# Fitting an antibody to a Rieske domain

The surface this antibody Fv covers is mostly loops, with a few strand residues, and mixes charged side chains with aromatic and aliphatic ones. It belongs to a Rieske 2Fe-2S domain-containing protein from Gammaproteobacteria. All structures and binding outcomes here are predictions, with no experimental measurements behind them.

Target: MTIICSIADLSEGQPKIIEVAGMGSLIVLLKRGQTQVFKNRCPHANARLNADSDNILAYDEYHIYCQLHGAQFDPYTGQCVLGPCRGQGLTRLSSAVEKGLVVLKDFDQPDIV

Starting design: VH: QVQLVQSGAEVKKPGSSVKVSCKASGGTFSGNAVSWVRQAPGQGLEWMGWIYPISGYTNYAQKFQGRVIITADESSNTAYMELNSLKSEDTAVYYCAKRGYGYDGSNGKYYYIPLDIWGQGTMVTVSS VL: DIVLTQTPLSLPVSLGDQASISCRSSQSLLSPNGNNFLHWYLQKPGQSPKLLIYKASNRASGVPDRFSGSGSGTDFTLKISRVEAEDLGVYFCSQDYGQRPRTFGAGTKLELK

Co-folded model of the target and the binder:
């Protein structure tokens, strides 16, 4: 069980990039009481979403935004909804909140970047 | 170009419900919010709520909270707005609308255009 | 909700006149990235609204250059340099700031004297 962060470190609707030892760079999002965890890797460019800054929230304050090509992703599913990655998505990792901590439930191979 | 095609006009009695459909034709909703906006005769535009069809995430204007249900069926590219407990003041044209998008070939980026694509409207008349 | 106040509500003109329509927002529509989320629509009788100007000053595709938008923050203006017959109808300002409820001005009817 890998601990990612405290839920107190998250702001509603604001994606946060967190470096996790053994797992690499992750995107963590709290939205309407649910947490979502994605690998920080744009499926089109195979690169991190935070090319210029750590603010990866689109101007509509809803979608996750890739700064490299302007791709946008659904915050619940990670599906690409705008840009060159149609038919693809962010890799979603299974997570839960336990004792105020965001944790991974099923450990996959870490994306070490 | 995507078009939004709405279901036909309806006449309803007070206290009943109406469900208006909005189908994307020639494209998809593109993971975009579908908004519902109404216009009473001779009046302005009033936003009712939206849905993001991929996630099912909804947001409703406070005036309609508890009376409106917005749903989507992504497999059929169709969104729905149901308004319950109809009153005579609910007589209006009901529109669905979504953002359009553009593409800048010089930098390879897509971008959204605000509520650019509107359905043709559905007249709902509530009379006894 | 963000209130948009349009003036005037009725604007009688002769063809060839310059026309000017004002929209005032109860809250700033200027985002941190410098975008103003204020838009202008024209609605002709029996038709759906059509987008004219987005983000205060950008003309939508196919909109003639006699239409221009200006303003920032809370005060916005739509101008028509030379009114033509096809410009008659009701003009609405609208805002889509972030995830807030969308709102519209009450409308300005551009009509012949």
């Amino acid at each position: 069980m890998t601990i990612i962060c405290s839920i107190a470190d998250l702001s509603e609707g604001q994606p946060k990039i967190i470096e996790v030892a053994g797992m690499g760079s992750l995107i963590v999002l709290l939205k309407r009481g649910q947490t979502q965890v994605f690998k920080n890797r744009c499926p089109h460019a195979n690169a991190r979403l935070n090319a210029d800054s750590d603010n990866i929230l689109a101007y509509d304050e809803y979608h996750i935004y890739c700064q490299l090509h302007g791709a946008q992703f659904d915050p619940y599913t990670g599906q690409c909804v705008l840009g060159p990655c149609r038919g693809q998505g962010l890799t979603r990792l299974s997570s839960a909140v336990e004792k105020g901590l965001v944790v991974l439930k099923d450990f996959d191979q870490p994306d070490i970047v | 170009q995507v078009q939004l095609v709405q279901s036909g006009a309806e006449v309803k009695k007070p206290g009943s419900s109406v469900k208006v459909s909005c189908k994307a034709s020639g494209g998809t909703f593109s993971g975009n919010a579908v908004s519902w906006v109404r216009q009473a005769p001779g009046q302005g535009l009033e936003w009712m709520g939206w849905i993001y069809p991929i996630s099912g995430y909804t947001n409703y204007a406070q005036k309609f909270q508890g009376r409106v249900i917005i749903t989507a069926d992504e497999s059929s590219n169709t969104a729905y707005m149901e308004l319950n407990s109809l009153k005579s003041e609910d007589t209006a044209v009901y529109y669905c609308a979504k953002r359009g998008y553009g593409y800048d070939g010089s930098n390879g980026k897509y971008y959204y255009i605000p509520l650019d694509i509107w359905g043709q409207g559905t007249m709902v008349t509530v009379s006894s | 909700d963000i209130v948009l106040t349009q003036t005037p509500l009725s604007l009688p003109v002769s063809l060839g006149d310059q026309a000017s329509i004002s929209c005032r927002s109860s809250q700033s529509l200027l985002s941190p990235n410098g975008n103003n989320f204020l838009h202008w629509y024209l609605q002709k009788p029996g038709q759906s609204p059509k987008l004219l100007i987005y983000k205060a000053s950008n003309r939508a595709s196919g909109v003639p250059d006699r239409f221009s938008g200006s303003g920032s923050g809370t005060d916005f203006t739509l101008k028509i340099s030379r009114v033509e017959a096809e410009d008659l109808g009701v003009y609405f300002c609208s805002q889509d700031y972030g995830q807030r409820p969308r709102t519209f001005g009450a409308g300005t009817k551009l009509e012949l004297k």

Numbering runs sequentially along each chain. Antibody residues are marked VH or VL, and unmarked residues belong to the target.

## 1. VH position 31

With VH glycine 31 to alanine in place, predicted binding falls sharply. In CDR-H1, the glycine's backbone hydrogen-bonds to His63. The alanine candidate has no reliable pose, so its contacts cannot explain the loss.

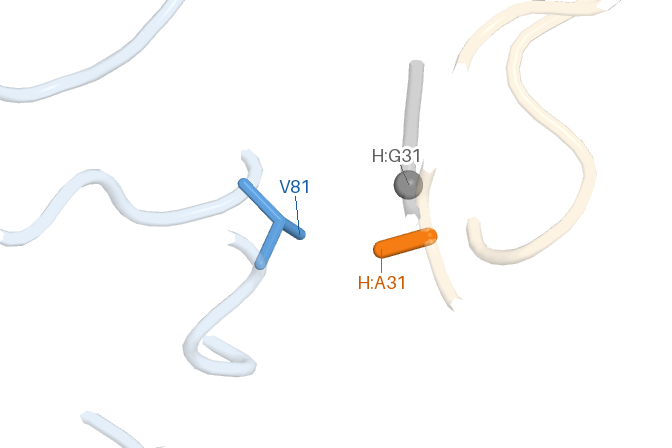
VH glycine 31 to alanine near Val81, with old side chains gray, new ones orange and target residues blue. Here and below, any dashes link polar atoms that lie close in one sampled model; the description keeps to bonds found in a majority of the models.

## 2. VH position 58

VH threonine 58 to aspartate seems favorable to predicted binding. This CDR-H2 residue keeps its backbone hydrogen bond to Arg32 and adds a salt bridge to it, the likely source of the gain. The mutation is carried forward.

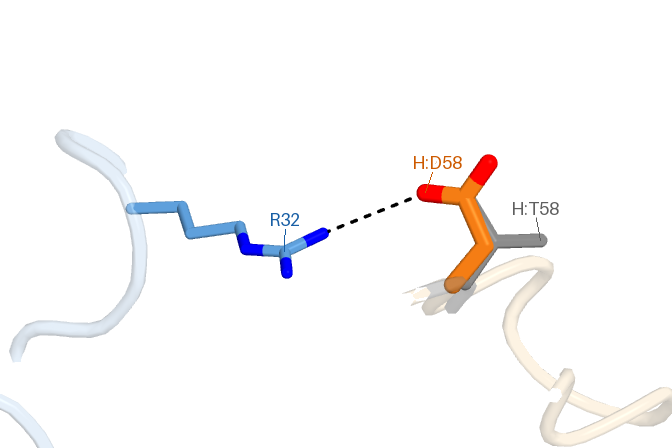
VH threonine 58 to aspartate beside Arg32.

## 3. VH positions 57 and 111

VH tyrosine 57 to phenylalanine with VH tyrosine 111 to alanine leaves predicted affinity greatly diminished. VH Tyr57 had rested against Lys31, Arg32, Tyr62 and Tyr76, while VH Tyr111 only grazed Leu82. No dependable pose emerges, and neither mutation can be blamed alone.

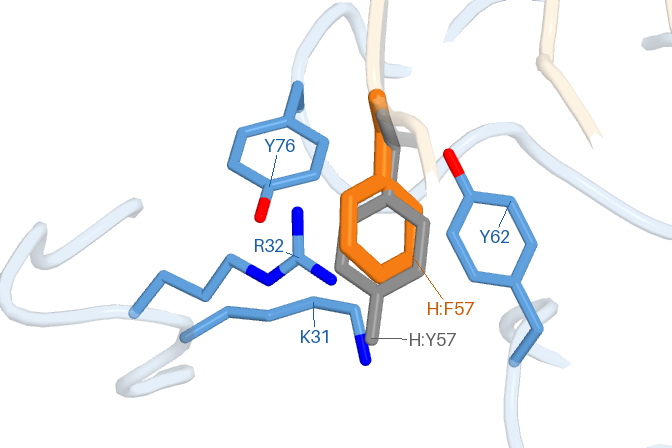
VH tyrosine 57 to phenylalanine, overlaid on the earlier pose, with Lys31, Arg32, Tyr62 and Tyr76.

## 4. VL positions 33 and 97

With VL asparagine 33 to aspartate and VL tyrosine 97 to leucine, predicted binding rises. In CDR-L1, the aspartate settles against Tyr59, which the asparagine only brushed in the best design so far. The leucine gives up a faint contact with Glu61. VL Pro32 now meets Tyr59 and VL Arg100 forms a salt bridge with Glu61, so the benefit may be partly indirect. Both mutations stay.

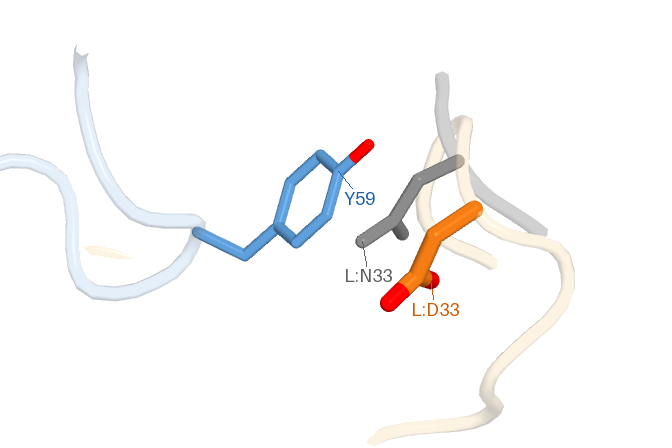
VL asparagine 33 to aspartate beside Tyr59.

## 5. VH position 108, VL positions 33 and 98

Combining VH glycine 108 to alanine, VL aspartate 33 to arginine and VL glycine 98 to alanine appears unfavorable to modelled binding. VL Arg33 keeps Tyr59 and hydrogen-bonds to the Asn55 and Leu57 backbones. VL Ala98 leans on Glu61, and VH Ala108 still skims His69. However, the VL Pro32 contact and VL Arg100 salt bridge disappear, perhaps outweighing those additions.

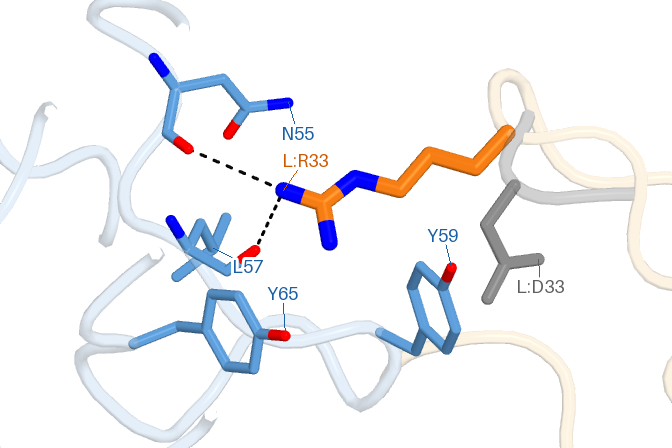
VL aspartate 33 to arginine with Asn55, Leu57, Tyr59 and Tyr65.

## 6. VH positions 30, 54 and 112

For VH serine 30 to glutamine, isoleucine 54 to phenylalanine and tyrosine 112 to glutamate, predicted affinity improves. The longer VH Gln30 hydrogen-bonds to the Cys80 backbone and lies against Val81, which serine hardly reached. VH Phe54 keeps Asp74 and exchanges Thr77 for Gln79 and Val81. VH Glu112 trades packing on His63, Gln72 and Leu82 for a hydrogen bond to Gln72.

VH Asn32 also gains a hydrogen bond to the Val81 backbone, and VH Arg99 one to Gln72. A closer fit around Val81 plausibly helps, though credit is shared. All three mutations are kept.

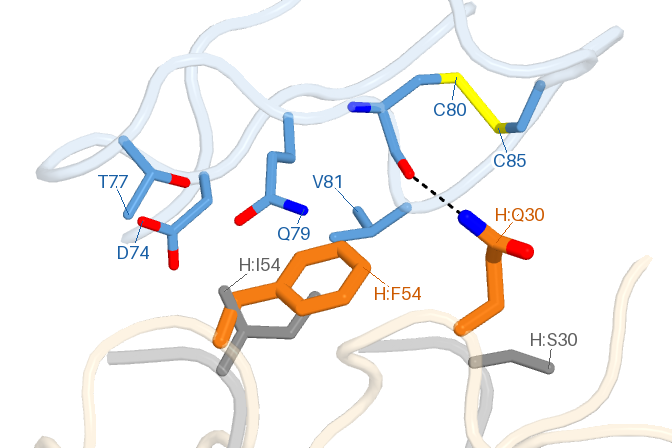
VH isoleucine 54 to phenylalanine and serine 30 to glutamine with Asp74, Thr77, Gln79, Cys80, Val81 and Cys85.

## 7. VH position 101

With VH tyrosine 101 to alanine, predicted binding stays about level. Alanine still contacts Leu82, suggesting that this CDR-H3 ring contributes little. The best design so far keeps its tyrosine.

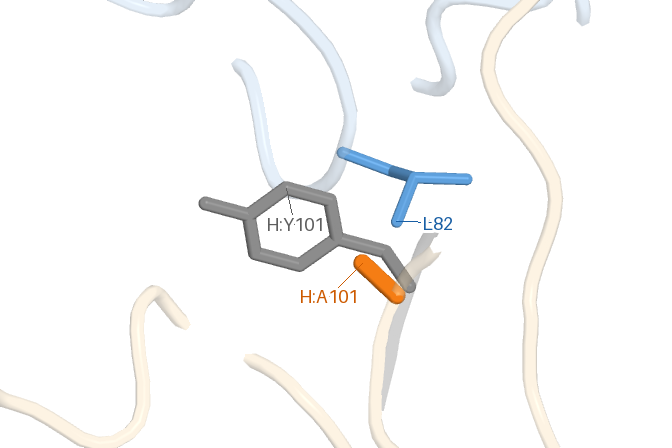
VH tyrosine 101 to alanine beside Leu82.

## 8. VH positions 52, 101 and 110

Together, VH tyrosine 52 to lysine, tyrosine 101 to threonine and tyrosine 110 to phenylalanine seem to matter little to computed binding. VH Lys52 keeps Tyr62 but loses His63, and VH Thr101 scarcely reaches Leu82. VH Phe110 loses Leu82 but retains Gly83, Pro84 and the backbone hydrogen bond with His69. VH Tyr57 and VH Asp58 also shed contacts, so the level result is hard to explain. Nothing is adopted.

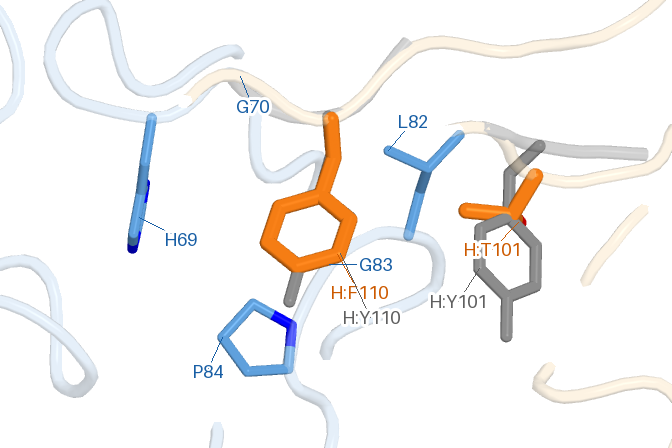
VH tyrosine 110 to phenylalanine and tyrosine 101 to threonine with His69, Gly70, Leu82, Gly83 and Pro84.

## 9. VH positions 57 and 101, VL position 99

VH tyrosine 57 to methionine, VH tyrosine 101 to asparagine and VL glutamine 99 to valine give diminished predicted affinity. Methionine loses Lys31, Tyr62 and the tyrosine's hydrogen bond to Arg32, and the VH Asp58 salt bridge goes too. Valine keeps Glu61 but loses Tyr62 and the hydrogen bond to the Asp60 backbone. VH Asn101 still meets Leu82 at a seemingly tolerant position, making the other two likelier causes.

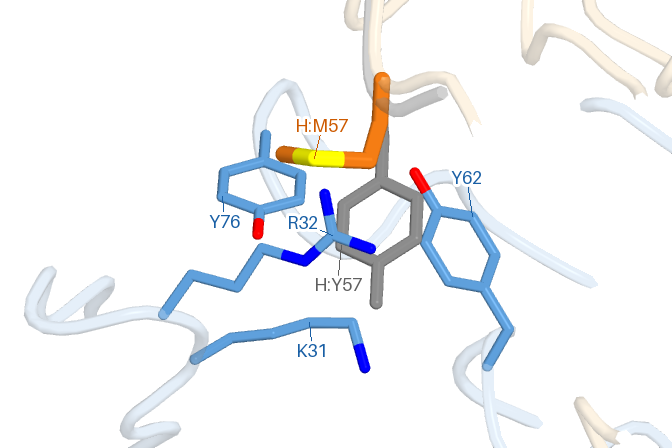
VH tyrosine 57 to methionine with Lys31, Arg32, Tyr62 and Tyr76.

## 10. VH positions 54 and 59

With VH phenylalanine 54 to threonine and asparagine 59 to glutamine, predicted binding drops steeply. VH position 59 remains marginal to Arg32. The smaller threonine contacts Thr77 instead of Val81, while VH Gln30 and VH Asn32 lose their hold on Cys80 and Val81. The ring may therefore support the neighboring loop.

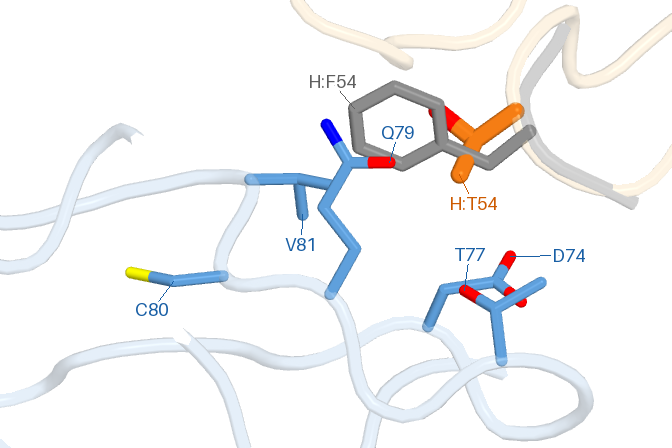
VH phenylalanine 54 to threonine with Asp74, Thr77, Gln79, Cys80 and Val81.

## 11. VH positions 30 and 54, VL position 99

VH glutamine 30 to serine, VH phenylalanine 54 to isoleucine and VL glutamine 99 to serine appear strongly unfavorable to predicted binding. The two reversions give up the Cys80 hydrogen bond and most Val81 packing. VL Ser99 hydrogen-bonds to Glu61 but leaves Asp60 and Tyr62. Either set of losses could contribute.

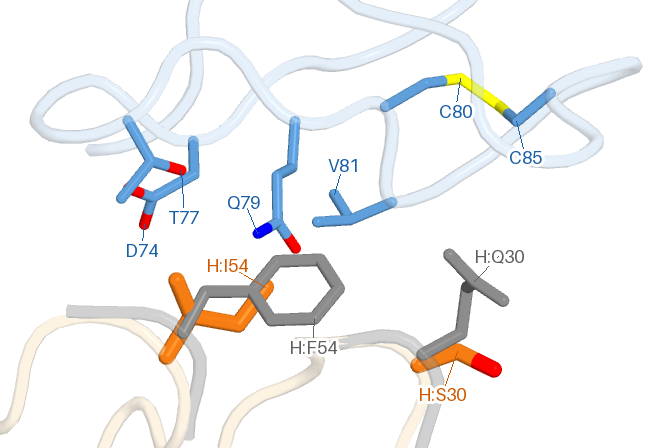
VH phenylalanine 54 to isoleucine and glutamine 30 to serine with Asp74, Thr77, Gln79, Cys80, Val81 and Cys85.

## 12. VH positions 57 and 99, VL position 98

For VH tyrosine 57 to proline, VH arginine 99 to lysine and VL glycine 98 to lysine, predicted affinity is much reduced. Previously, the tyrosine engaged Arg32 and the surrounding residues, the arginine linked Asp60 and Gln72, and the glycine skirted Tyr59 through Glu61. The new pose is too uncertain to show which change matters.

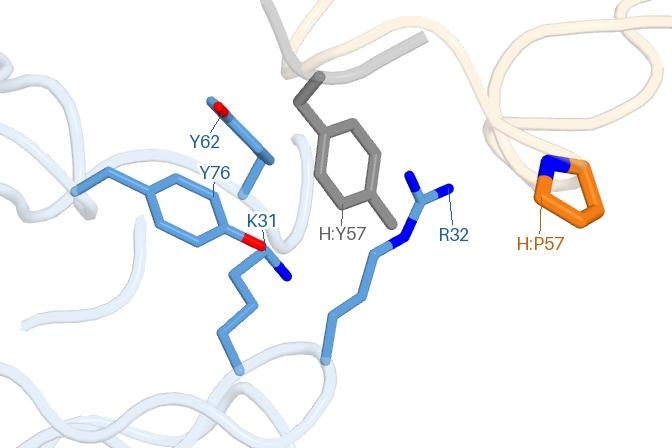
VH tyrosine 57 to proline, overlaid on the earlier pose, with Lys31, Arg32, Tyr62 and Tyr76.

## 13. VH position 31

With VH glycine 31 to serine, predicted binding falls sharply. Both residues only graze Val81, yet the flanking VH Gln30 and VH Asn32 lose their contacts with Cys80 and Val81. Given the alanine result, this loop probably needs glycine's small size or backbone freedom.

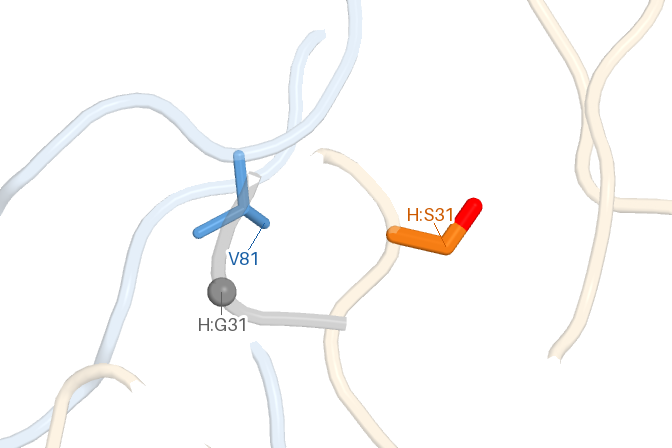
VH glycine 31 to serine near Val81, with the old binder overlaid on the new pose.

## 14. VH positions 57 and 99

VH tyrosine 57 to leucine with arginine 99 to methionine seems very unfavorable to modelled binding. Leucine retains packing against Arg32 and Tyr62 but loses Lys31, Tyr76 and the hydrogen bond. Uncharged methionine leaves Asp60 and Gln72 entirely. VH Asp58 also releases Arg32, so losing both salt bridges is a plausible cause.

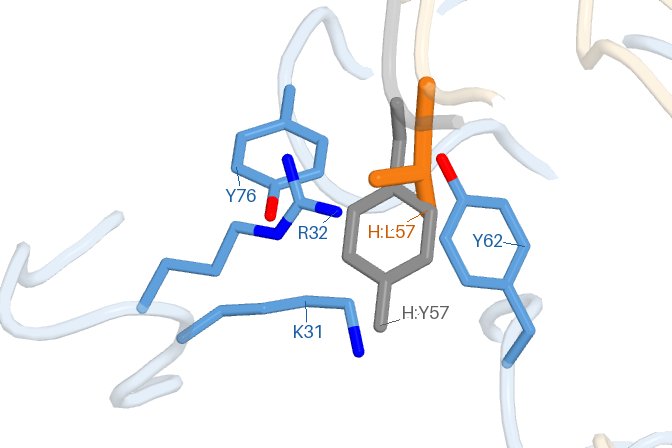
VH tyrosine 57 to leucine with Lys31, Arg32, Tyr62 and Tyr76.

## 15. VH position 31, VL position 33

VH glycine 31 to valine with VL aspartate 33 to phenylalanine greatly lowers predicted affinity. Phenylalanine preserves the Tyr59 contact. Valine still skims Val81, but its neighbors let go of Cys80 and Val81, as with serine, implicating the glycine replacement. VH Glu112 also sits near the like-charged Asp60.

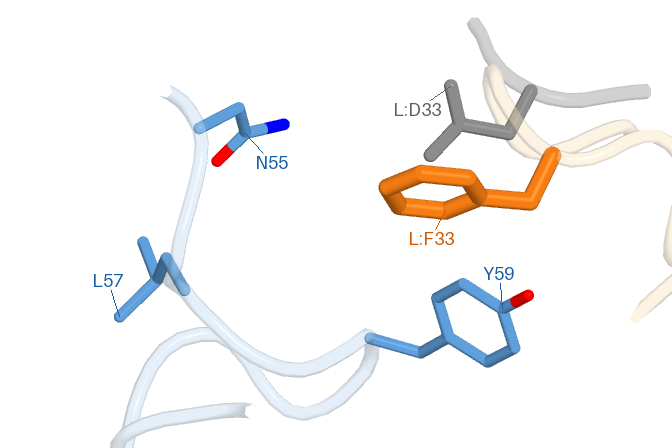
VL aspartate 33 to phenylalanine with Asn55, Leu57 and Tyr59.

## 16. VH positions 110 and 111

With VH tyrosine 110 to isoleucine and tyrosine 111 to aspartate, predicted binding falls. Isoleucine keeps Leu82, Gly83 and the His69 backbone bond, but swaps Pro84 for Gly70 and Ala71. Aspartate loses the faint Leu82 contact, and VH Glu112 approaches Asp60. Lost ring packing or charge repulsion could be responsible.

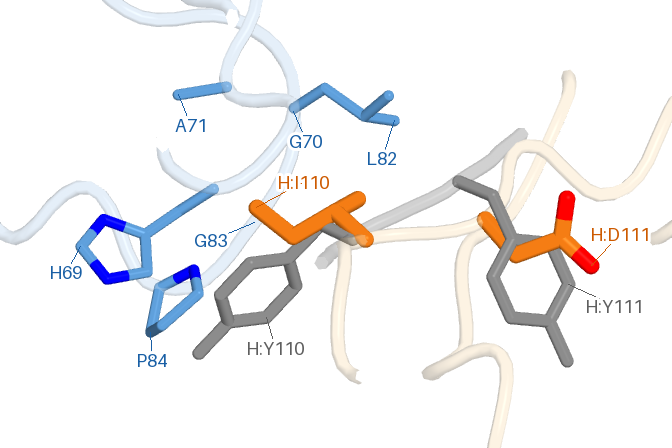
VH tyrosine 110 to isoleucine and tyrosine 111 to aspartate with His69, Gly70, Ala71, Leu82, Gly83 and Pro84.

## What this target wants

The best design overall is candidate 6, which carries VH Gln30, Phe54, Asp58 and Glu112 with VL Asp33 and Leu97. It is predicted to bind far better than the start, with a confidently modelled interface.

Final design: VH: QVQLVQSGAEVKKPGSSVKVSCKASGGTFQGNAVSWVRQAPGQGLEWMGWIYPFSGYDNYAQKFQGRVIITADESSNTAYMELNSLKSEDTAVYYCAKRGYGYDGSNGKYYEIPLDIWGQGTMVTVSS VL: DIVLTQTPLSLPVSLGDQASISCRSSQSLLSPDGNNFLHWYLQKPGQSPKLLIYKASNRASGVPDRFSGSGSGTDFTLKISRVEAEDLGVYFCSQDLGQRPRTFGAGTKLELK

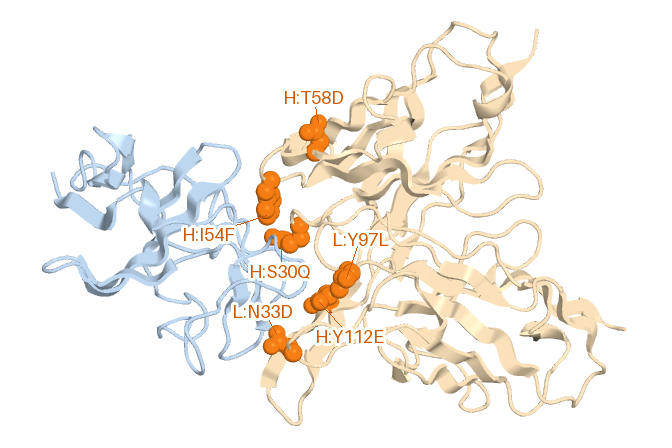
The final complex, target pale blue and binder pale orange, with side chains that differ from the start as orange spheres.

Around Cys80 and Val81, the predictions favor VH Gln30 and VH Asn32 bonding to the target backbone, glycine between them, and the ring of VH Phe54 alongside. They favor opposite charges: VH Asp58 for Arg32, and VH Arg99 for Asp60. VH Tyr57 supplies broad packing and a hydrogen bond, and every candidate replacing it fares worse, though always with other mutations present.

VL Gln99 suits the stretch from Asp60 to Tyr62, VL Asp33 sits against Tyr59, and VH Glu112 offers Gln72 a polar partner. An aromatic ring at VH position 110 appears to suit Gly83 and Pro84, while VH position 101 tolerates smaller residues. The predictions argue against any side chain at VH position 31, against shrinking VH Phe54, and against changes that break the salt bridges or push a negative charge toward Asp60.